# Shaping an antibody against a DHH family phosphoesterase

The target is a DHH family phosphoesterase from Clostridioides difficile, or possibly one domain of it. The site spans a helical surface and the strands and loops beside it.

Target sequence: WEVQSKVSSIVLTQDMMNRNNISFNDVDGITTYTRDIKGIEVGILFKEKKQNEIKVSFRSKNYVDVSEIAKLFGGGGHVRAAGCTIRDSIDNAKKMVLEAVLKSI

Starting antibody Fv: VH: EVQLQQSGTVLARPGTSVKMSCKASGYDSKHLNIHWVKQRPGQGLEWIGSIYTFLDYINYKQKFKGKAKLTAVTSASTAYMEVNSLTNEDSAVYYCTRFLFATGLDYWGQGTLVTVSA VL: DIQMTQTTSSLSASLGDRVTIGCRASQDIYSNFNWYQQKPDGAVRLLIYYASLLYSGVPSRFSGSGSGTHFSLTISNLEQEDIGTYFCHQGSIDNMTFGSGTKLEIK

Structure prediction before any mutation:
């Protein structure tokens, strides 16, 4: 997994949030935490709002413009903080987003 | 004012190949997310496959693997599809269409008619 | 492959009518479902995405409903320009499928 050494990600399914009594809106700070890990440039949160509706949040630390990555998926934001919505399975969302982030580092 | 402009009608002989084009304009994207769809006369729509240029992702419906080849030239905002080993079953209108991950297939080209006959 | 079934192949209706077109998926596709219109000249446009969301520029007399395996498109106050064939679609990025279409004619 050396290809992912500058990227961290967390996947939150609806089941995970329900089992841990976490509301959909309570997790917005987690993306910043994933980025702040030492050696990480881009942090990603995949949040399942409902089946086949995946909210993706990006944060970058130093040089990646995450707003440009979000635009590839019809989203947007700021150079350091952006988001998008992917209307497909969580597995497909992860596959496409991680590839895009890795190509941008 | 998004437009997908497809290449013109093709008359082809069995056993040959055809390469058709789909030129995108009118939107602020450095990259193409294009799907291709086949429609035989009097028939419905059949998905062929997709090409996403930034991701270097190409995917085909199983029946079209080896039959269709998707390529693109991003600097020209143009996607291509080549269909090889033509038979009468390949006579159809072929559409290109833009894919948005938050929406779907939102803009469609006008179609390219391919007629295969001896 | 996910099969998309439109049991009605053609419909005939009068101007001003309310029509409903149905579609069934062979397995649960949640709301990953769209409606397209093909005009008689072959032009195709997106009408409804994510089962019920109206695409930009589509008249509000079009509406979609359903989730899981059963979906419908409703056209209220039918107009002459609504002539065409309506296709349902499951939108999985790795293997999309369309319904066979429902042709709408005006009496």
């Amino acid at each position: 997994w050396e290809v992912q050494s500058k990227v961290s990600s967390i996947v939150l399914t609806q089941d995970m949030m329900n089992r841990n009594n976490i509301s959909f809106n309570d997790v917005d700070g987690i993306t910043t935490y994933t980025r702040d890990i030492k050696g990480i440039e881009v942090g990603i949160l995949f949040k399942e709002k409902k089946q086949n509706e995946i909210k993706v949040s990006f944060r970058s630390k130093n040089y990646v413009d995450v707003s440009e990555i979000a635009k590839l998926f019809g989203g947007g934001g700021h150079v350091r903080a952006a988001g998008c919505t992917i209307r497909d399975s969580i597995d497909n969302a992860k596959k496409m987003v991680l590839e895009a982030v890795l190509k941008s580092i | 004012e998004v437009q997908l402009q497809q290449s013109g009608t093709v008359l082809a002989r069995p056993g040959t190949s055809v390469k058709m084009s789909c030129k995108a304009s009118g939107y602020d994207s450095k990259h193409l997310n294009i799907h291709w769809v086949k429609q035989r006369p009097g028939q419905g729509l059949e998905w062929i496959g997709s090409i996403y240029t930034f991701l270097d992702y190409i995917n085909y419906k199983q029946k079209f693997k080896g039959k269709a080849k998707l390529t693109a030239v991003t600097s020209a905002s143009t996607a291509y599809m080549e269909v090889n080993s033509l038979t009468n079953e390949d006579s159809a209108v072929y559409y290109c269409t833009r894919f948005l991950f938050a929406t779907g297939l939102d803009y469609w080209g006008q179609g390219t008619l391919v007629t295969v006959s001896a | 492959d996910i099969q998309m079934t439109q049991t009605t192949s053609s419909l005939s209706a009068s101007l001003g009518d309310r029509v409903t077109i149905g579609c069934r998926a062979s397995q649960d596709i949640y709301s990953n479902f769209n409606w397209y219109q093909q005009k008689p000249d072959g032009a195709v446009r997106l009408l409804i995405y994510y089962a019920s969301l109206l695409y930009s520029g589509v008249p509000s007399r079009f509406s979609g409903s359903g989730s899981g395996t059963h979906f419908s498109l409703t056209i209220s106050n039918l107009e002459q320009e609504d002539i065409g064939t309506y296709f349902c679609h499951q939108g999985s990025i790795d293997n999309m499928t369309f319904g066979s279409g429902t042709k709408l004619e005006i009496k």

Nothing here is measured: structures and outcomes alike are computer predictions. Numbering runs sequentially along each chain. Antibody residues are marked heavy or light, and all others belong to the target.

## Light CDR1 and the heavy loops near Leu72

The first mutant combines heavy L100N with light N32L. Heavy Leu100 has no stable partner, while light Asn32 rests against Asn52. Carrying both mutations, the antibody is predicted to bind far more strongly, and it becomes the current lead.

Light Leu32 reaches Arg87 as well as Asn52, and heavy Asn100 grazes Phe73 and Gly74. New hydrogen bonds join heavy Asn33 to the Leu72 backbone and heavy Tyr57 to Glu99. Leucine may suit arginine's hydrocarbon stem, though neither mutation can claim the gain alone.

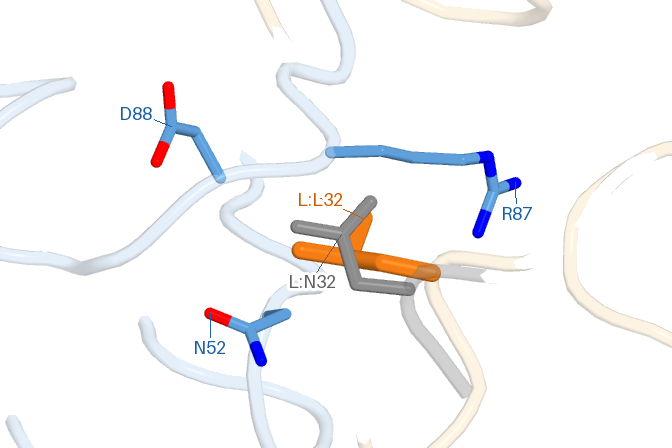
Light N32L beside target Asn52, Arg87 and Asp88, with the old side chain gray, the new one orange and the target blue. Throughout, dashed lines are the polar contacts of just the one model drawn; the discussion ignores those that don't recur across predictions.

Next come heavy H31Y and light L32N. Heavy His31 lies against Leu72, and light Leu32 against Asn52 and Arg87. If I had to sum up the prediction in a word, it'd be worse. Both replacements merely brush those partners, which suggests that close packing matters at one or both spots.

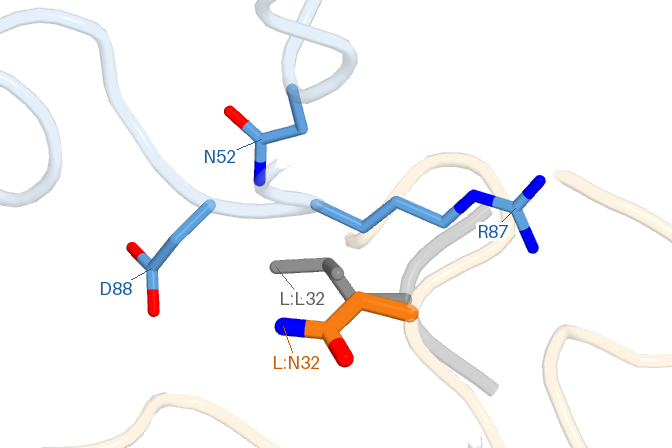
Light L32N near target Asn52, Arg87 and Asp88.

## Heavy CDR2 and the helices

Heavy F54L and N100D change a ring that touches Leu72, Ala100 and Lys103, and an asparagine that skims Phe73 and Gly74. The pair likely makes a much looser binder than the current lead, according to the model. No reliable bound arrangement emerges, so contacts cannot tell us whether the lost ring or the added charge is responsible.

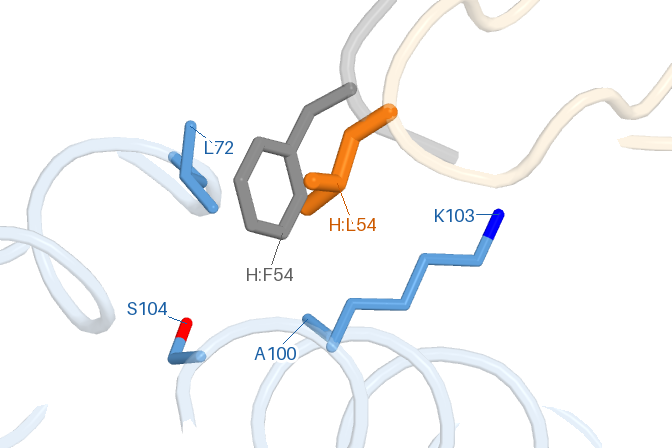
Heavy F54L with target Leu72, Ala100, Lys103 and Ser104.

Heavy F54N replaces the same ring, alongside heavy N33T at the asparagine bonded to the Leu72 backbone. In the model, these render the antibody far less sticky, again with no trustworthy placement. Both mutants lacking heavy Phe54 fare badly, hinting that the helices favor a broad, nonpolar ring, although each carries a second mutation.

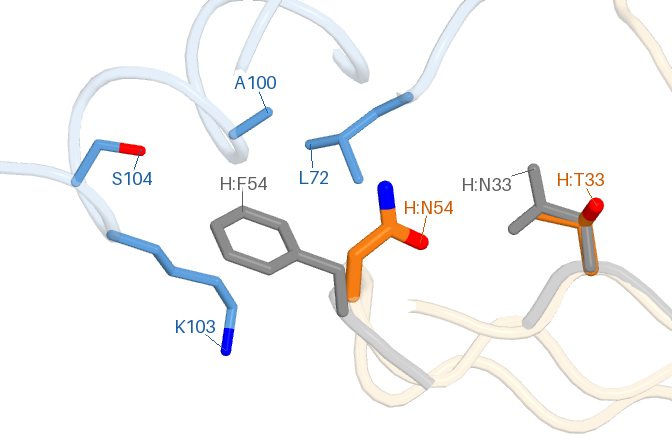
Heavy F54N and N33T, overlaid on the current lead's pose, with target Leu72, Ala100, Lys103 and Ser104.

## The light chain around Arg87

Light L32Y and Y50E alter two neighbors of Arg87. Light Leu32 also meets Asn52, while light Tyr50 lies against Lys50 and Glu53 and hydrogen-bonds to the Gln51 backbone. Carrying this pair, the antibody is expected to bind much more weakly than the current lead.

Light Tyr32 bonds to the Asn52 backbone, and light Glu50 forms a salt bridge with Arg87 but sits near the negative Glu53. The heavy chain loses hydrogen bonds to Leu72 and Glu99, so the new local contacts may come at the expense of the wider fit.

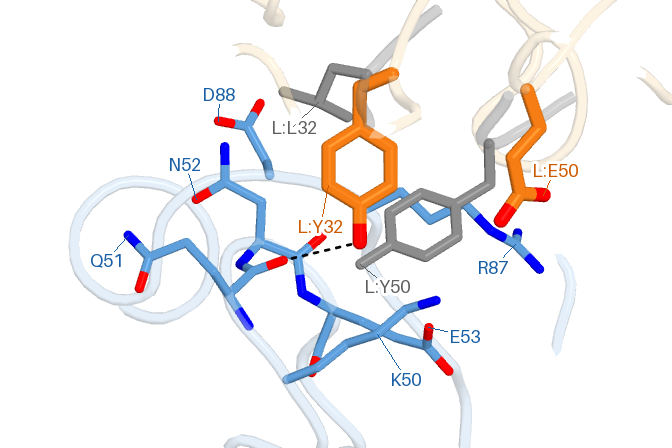
Light Y50E and L32Y among target Lys50, Gln51, Asn52, Glu53, Arg87 and Asp88.

Another mutant pairs light L32Y with light Y30W, enlarging the ring that touches Gln51. In a word, the predicted result is worse. Light Trp30 keeps that contact, while light Tyr32 bonds to the Arg87 backbone but no longer leans on Asn52. Tyrosine may be too bulky here, though it is not tested alone.

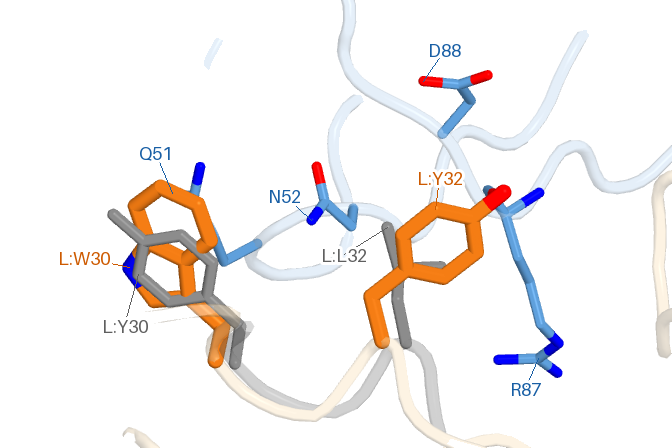
Light L32Y and Y30W beside target Gln51, Asn52, Arg87 and Asp88.

Light L32N and L53N put amides in place of two leucines, the first against Asn52 and Arg87, the second just within reach of Arg87. The computed result is a looser binder than the current lead. Both asparagines make only glancing contact. That is a second setback involving light Asn32, consistent with a preference for leucine.

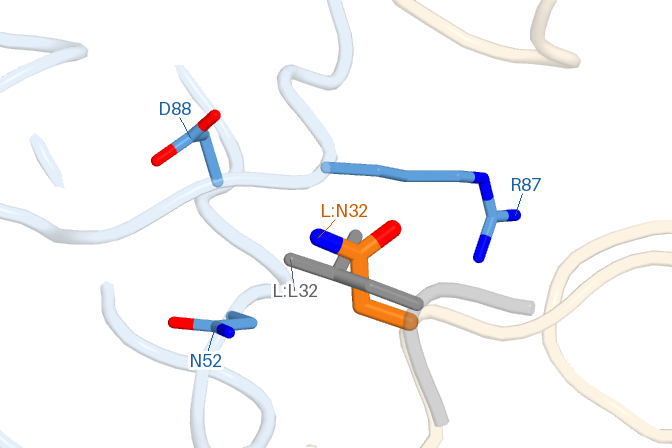
Light L32N facing target Asn52, Arg87 and Asp88.

## The CDR3 loops and nearby framework

Heavy F101I changes a residue that nestles against Phe73, Ile86 and Met96 and shares a backbone-to-backbone hydrogen bond with Arg87. In the prediction, this single mutation renders the antibody far less sticky. The model finds no dependable way to seat it. Presumably the shorter, branched isoleucine cannot fill the hydrophobic space that the flat ring occupies.

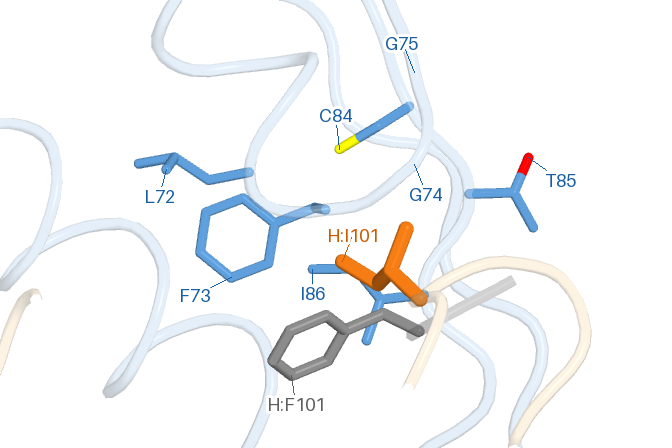
Heavy F101I, overlaid on the current lead's pose, near target Leu72, Phe73, Thr85 and Ile86.

Light D94N neutralizes an aspartate with no lasting target contact. Carrying it, the antibody is predicted to be a stronger binder, and this mutant becomes the current lead. Light Asn94 has no steady partner either, and light Leu32 loses its packing against Asn52. The contacts do not explain the gain.

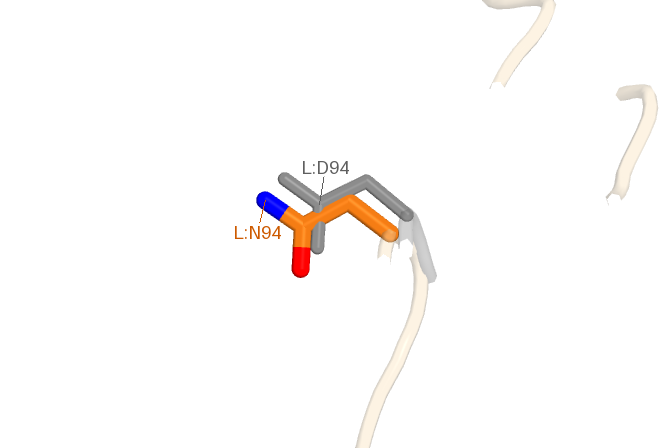
Light D94N, with no target residue close enough to draw.

Light Y49H swaps a framework tyrosine that lies against Arg87. My one-word summary of the prediction is worse. The histidine makes no stable contact, probably because its smaller ring falls short of the arginine.

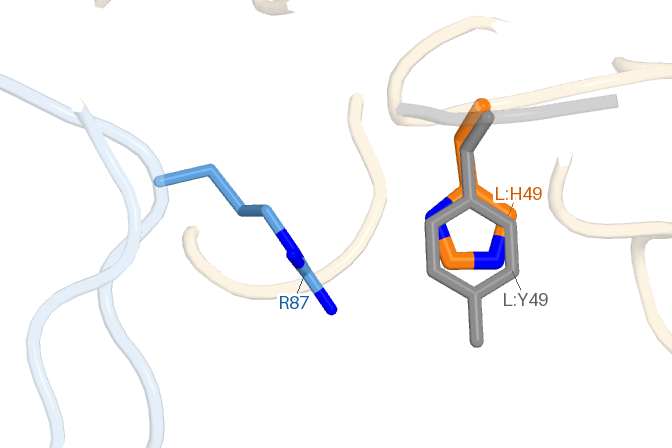
Light Y49H beside target Arg87.

Heavy A102V arrives with light Y30W. Heavy Ala102 touches Thr85 and bonds through its backbone to Arg87, while light Tyr30 meets Gln51. Together, the mutations are expected to make binding much looser than in the current lead.

Light Trp30 still meets Gln51, but heavy Val102 loses the backbone bond and only skims Phe73, Gly74 and Arg87. Heavy-chain hydrogen bonds to Leu72, Glu99 and Lys103 also disappear. Valine branches close to the backbone and may push the loop out of position.

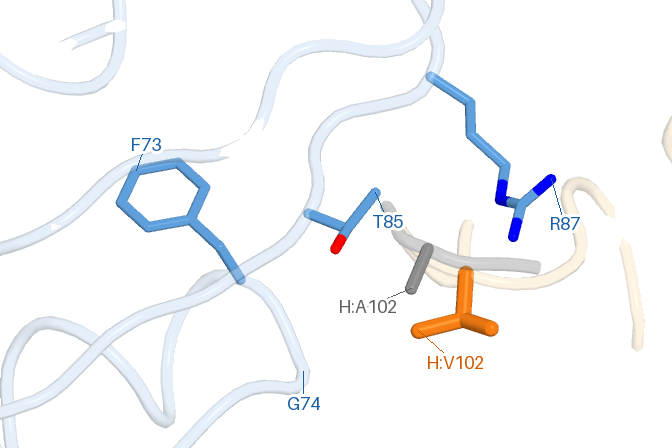
Heavy A102V with target Phe73, Gly74, Thr85 and Arg87.

## Both CDR2 loops and heavy CDR3

Heavy Y52F and light Y50D replace two tyrosines. The heavy one has no steady partner, while the light one contacts Lys50, Gln51, Asn52, Glu53 and Arg87. In the model, the pair renders the antibody stickier, and both mutations join the current lead.

Heavy Phe52 settles against Phe73. Light Asp50 forms salt bridges with Lys50 and Arg87 despite the nearby Glu53, and light Ser31 and Ser92 gain hydrogen bonds to Lys50 and Asp88, respectively. The earlier glutamate bridged only to Arg87, so aspartate may place its charge better, though the new ring contact could also explain the gain.

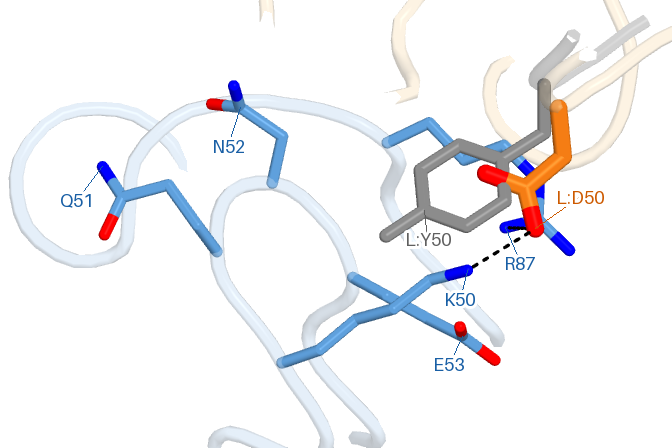
Light Y50D among target Lys50, Gln51, Asn52, Glu53 and Arg87.

Heavy D56S and A102K change an aspartate salt-bridged to Lys103 and the alanine beside Thr85 and Arg87. Carrying them, the antibody is modelled as weaker than the current lead. Heavy Lys102 preserves alanine's contacts, but heavy Ser56 has none. Losing the bridge plausibly costs more than is repaid by a new one between heavy Asp28 and Lys71.

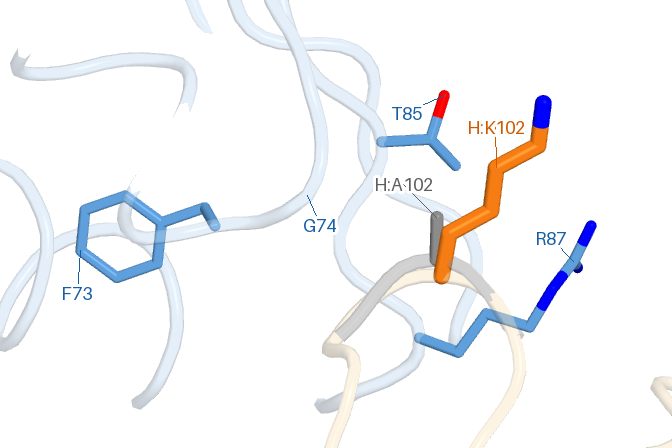
Heavy A102K near target Phe73, Gly74, Thr85 and Arg87.

Heavy N100I and A102Y replace the asparagine grazing Phe73 and Gly74, and that same alanine. In a word, the forecast is worse. Heavy Tyr102 keeps the backbone bond and adds another hydrogen bond to Arg87, while heavy Ile100 finds no partner. Heavy Tyr57 slips off Met96, and light Ser92 loses its bond to Asp88. The added bulk may disturb the fit, or heavy position 100 may prefer a neutral, polar residue.

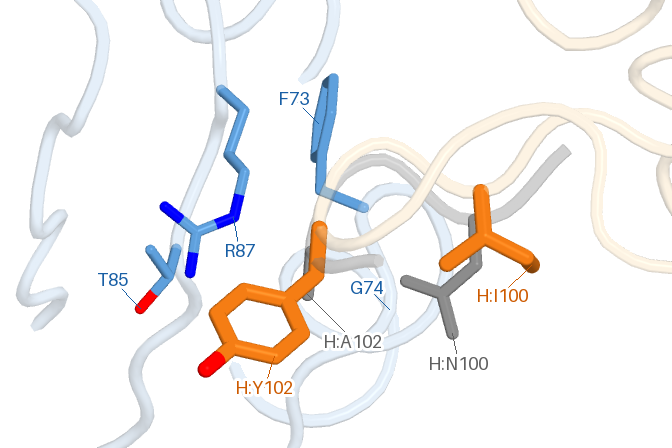
Heavy A102Y and N100I with target Phe73, Gly74, Thr85 and Arg87.

Heavy L55A and light Y30K alter a leucine lying across Met96, Glu99 and Ala100, and the tyrosine at Gln51. By prediction, they likely make a looser binder than the current lead. Light Lys30 still reaches Gln51, but heavy Ala55 only brushes Glu99 and Lys103, and heavy Tyr57 lets go of Glu99. Alanine seems too small to cover this stretch of helix.

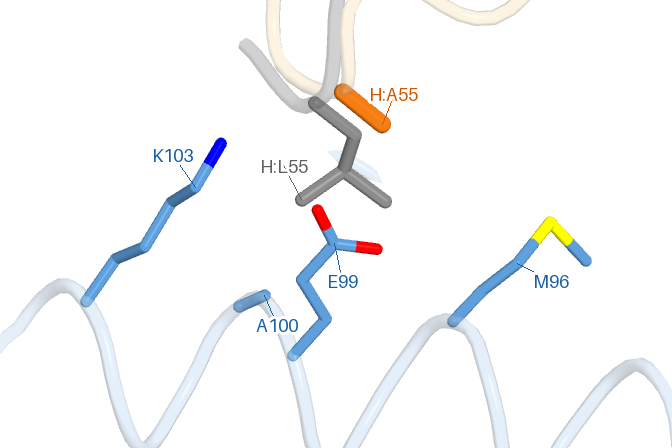
Heavy L55A beside target Met96, Glu99, Ala100 and Lys103.

## The whole interface

The best design carries heavy Y52F and L100N with light N32L, Y50D and D94N. Its interface is modelled with confidence, and it is predicted to bind far better than the starting antibody.

Final sequences: VH: EVQLQQSGTVLARPGTSVKMSCKASGYDSKHLNIHWVKQRPGQGLEWIGSIFTFLDYINYKQKFKGKAKLTAVTSASTAYMEVNSLTNEDSAVYYCTRFNFATGLDYWGQGTLVTVSA VL: DIQMTQTTSSLSASLGDRVTIGCRASQDIYSLFNWYQQKPDGAVRLLIYDASLLYSGVPSRFSGSGSGTHFSLTISNLEQEDIGTYFCHQGSINNMTFGSGTKLEIK

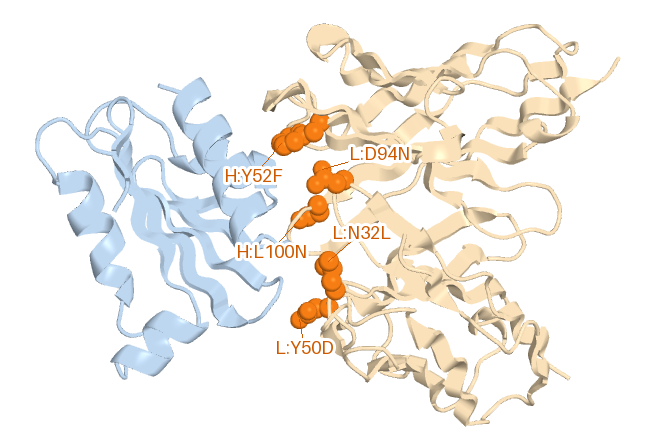
The final complex, with the target pale blue, the antibody pale orange and the mutated side chains as orange spheres.

The predictions favor substantial nonpolar side chains over the target's helices. The clearest case is heavy Phe101 against Phe73, Ile86 and Met96, supported by heavy Phe52, Phe54 and Leu55. Around them, heavy Asp56 supplies an acid for Lys103, and heavy Tyr57 a hydrogen bond for Glu99.

At Arg87, they favor packing from light Leu32 and Tyr49, a short acid at light position 50 that also reaches Lys50, and a small heavy Ala102 that keeps its backbone bond. Asparagine is favored at light position 94 and, less certainly, heavy position 100, for reasons the contacts leave open.

They argue against shrinking heavy Phe101 or light Tyr49. On the softer evidence of paired mutations, they also discourage trimming heavy Phe54 or Leu55, removing the charge of heavy Asp56, enlarging heavy Ala102, and putting asparagine or tyrosine at light position 32.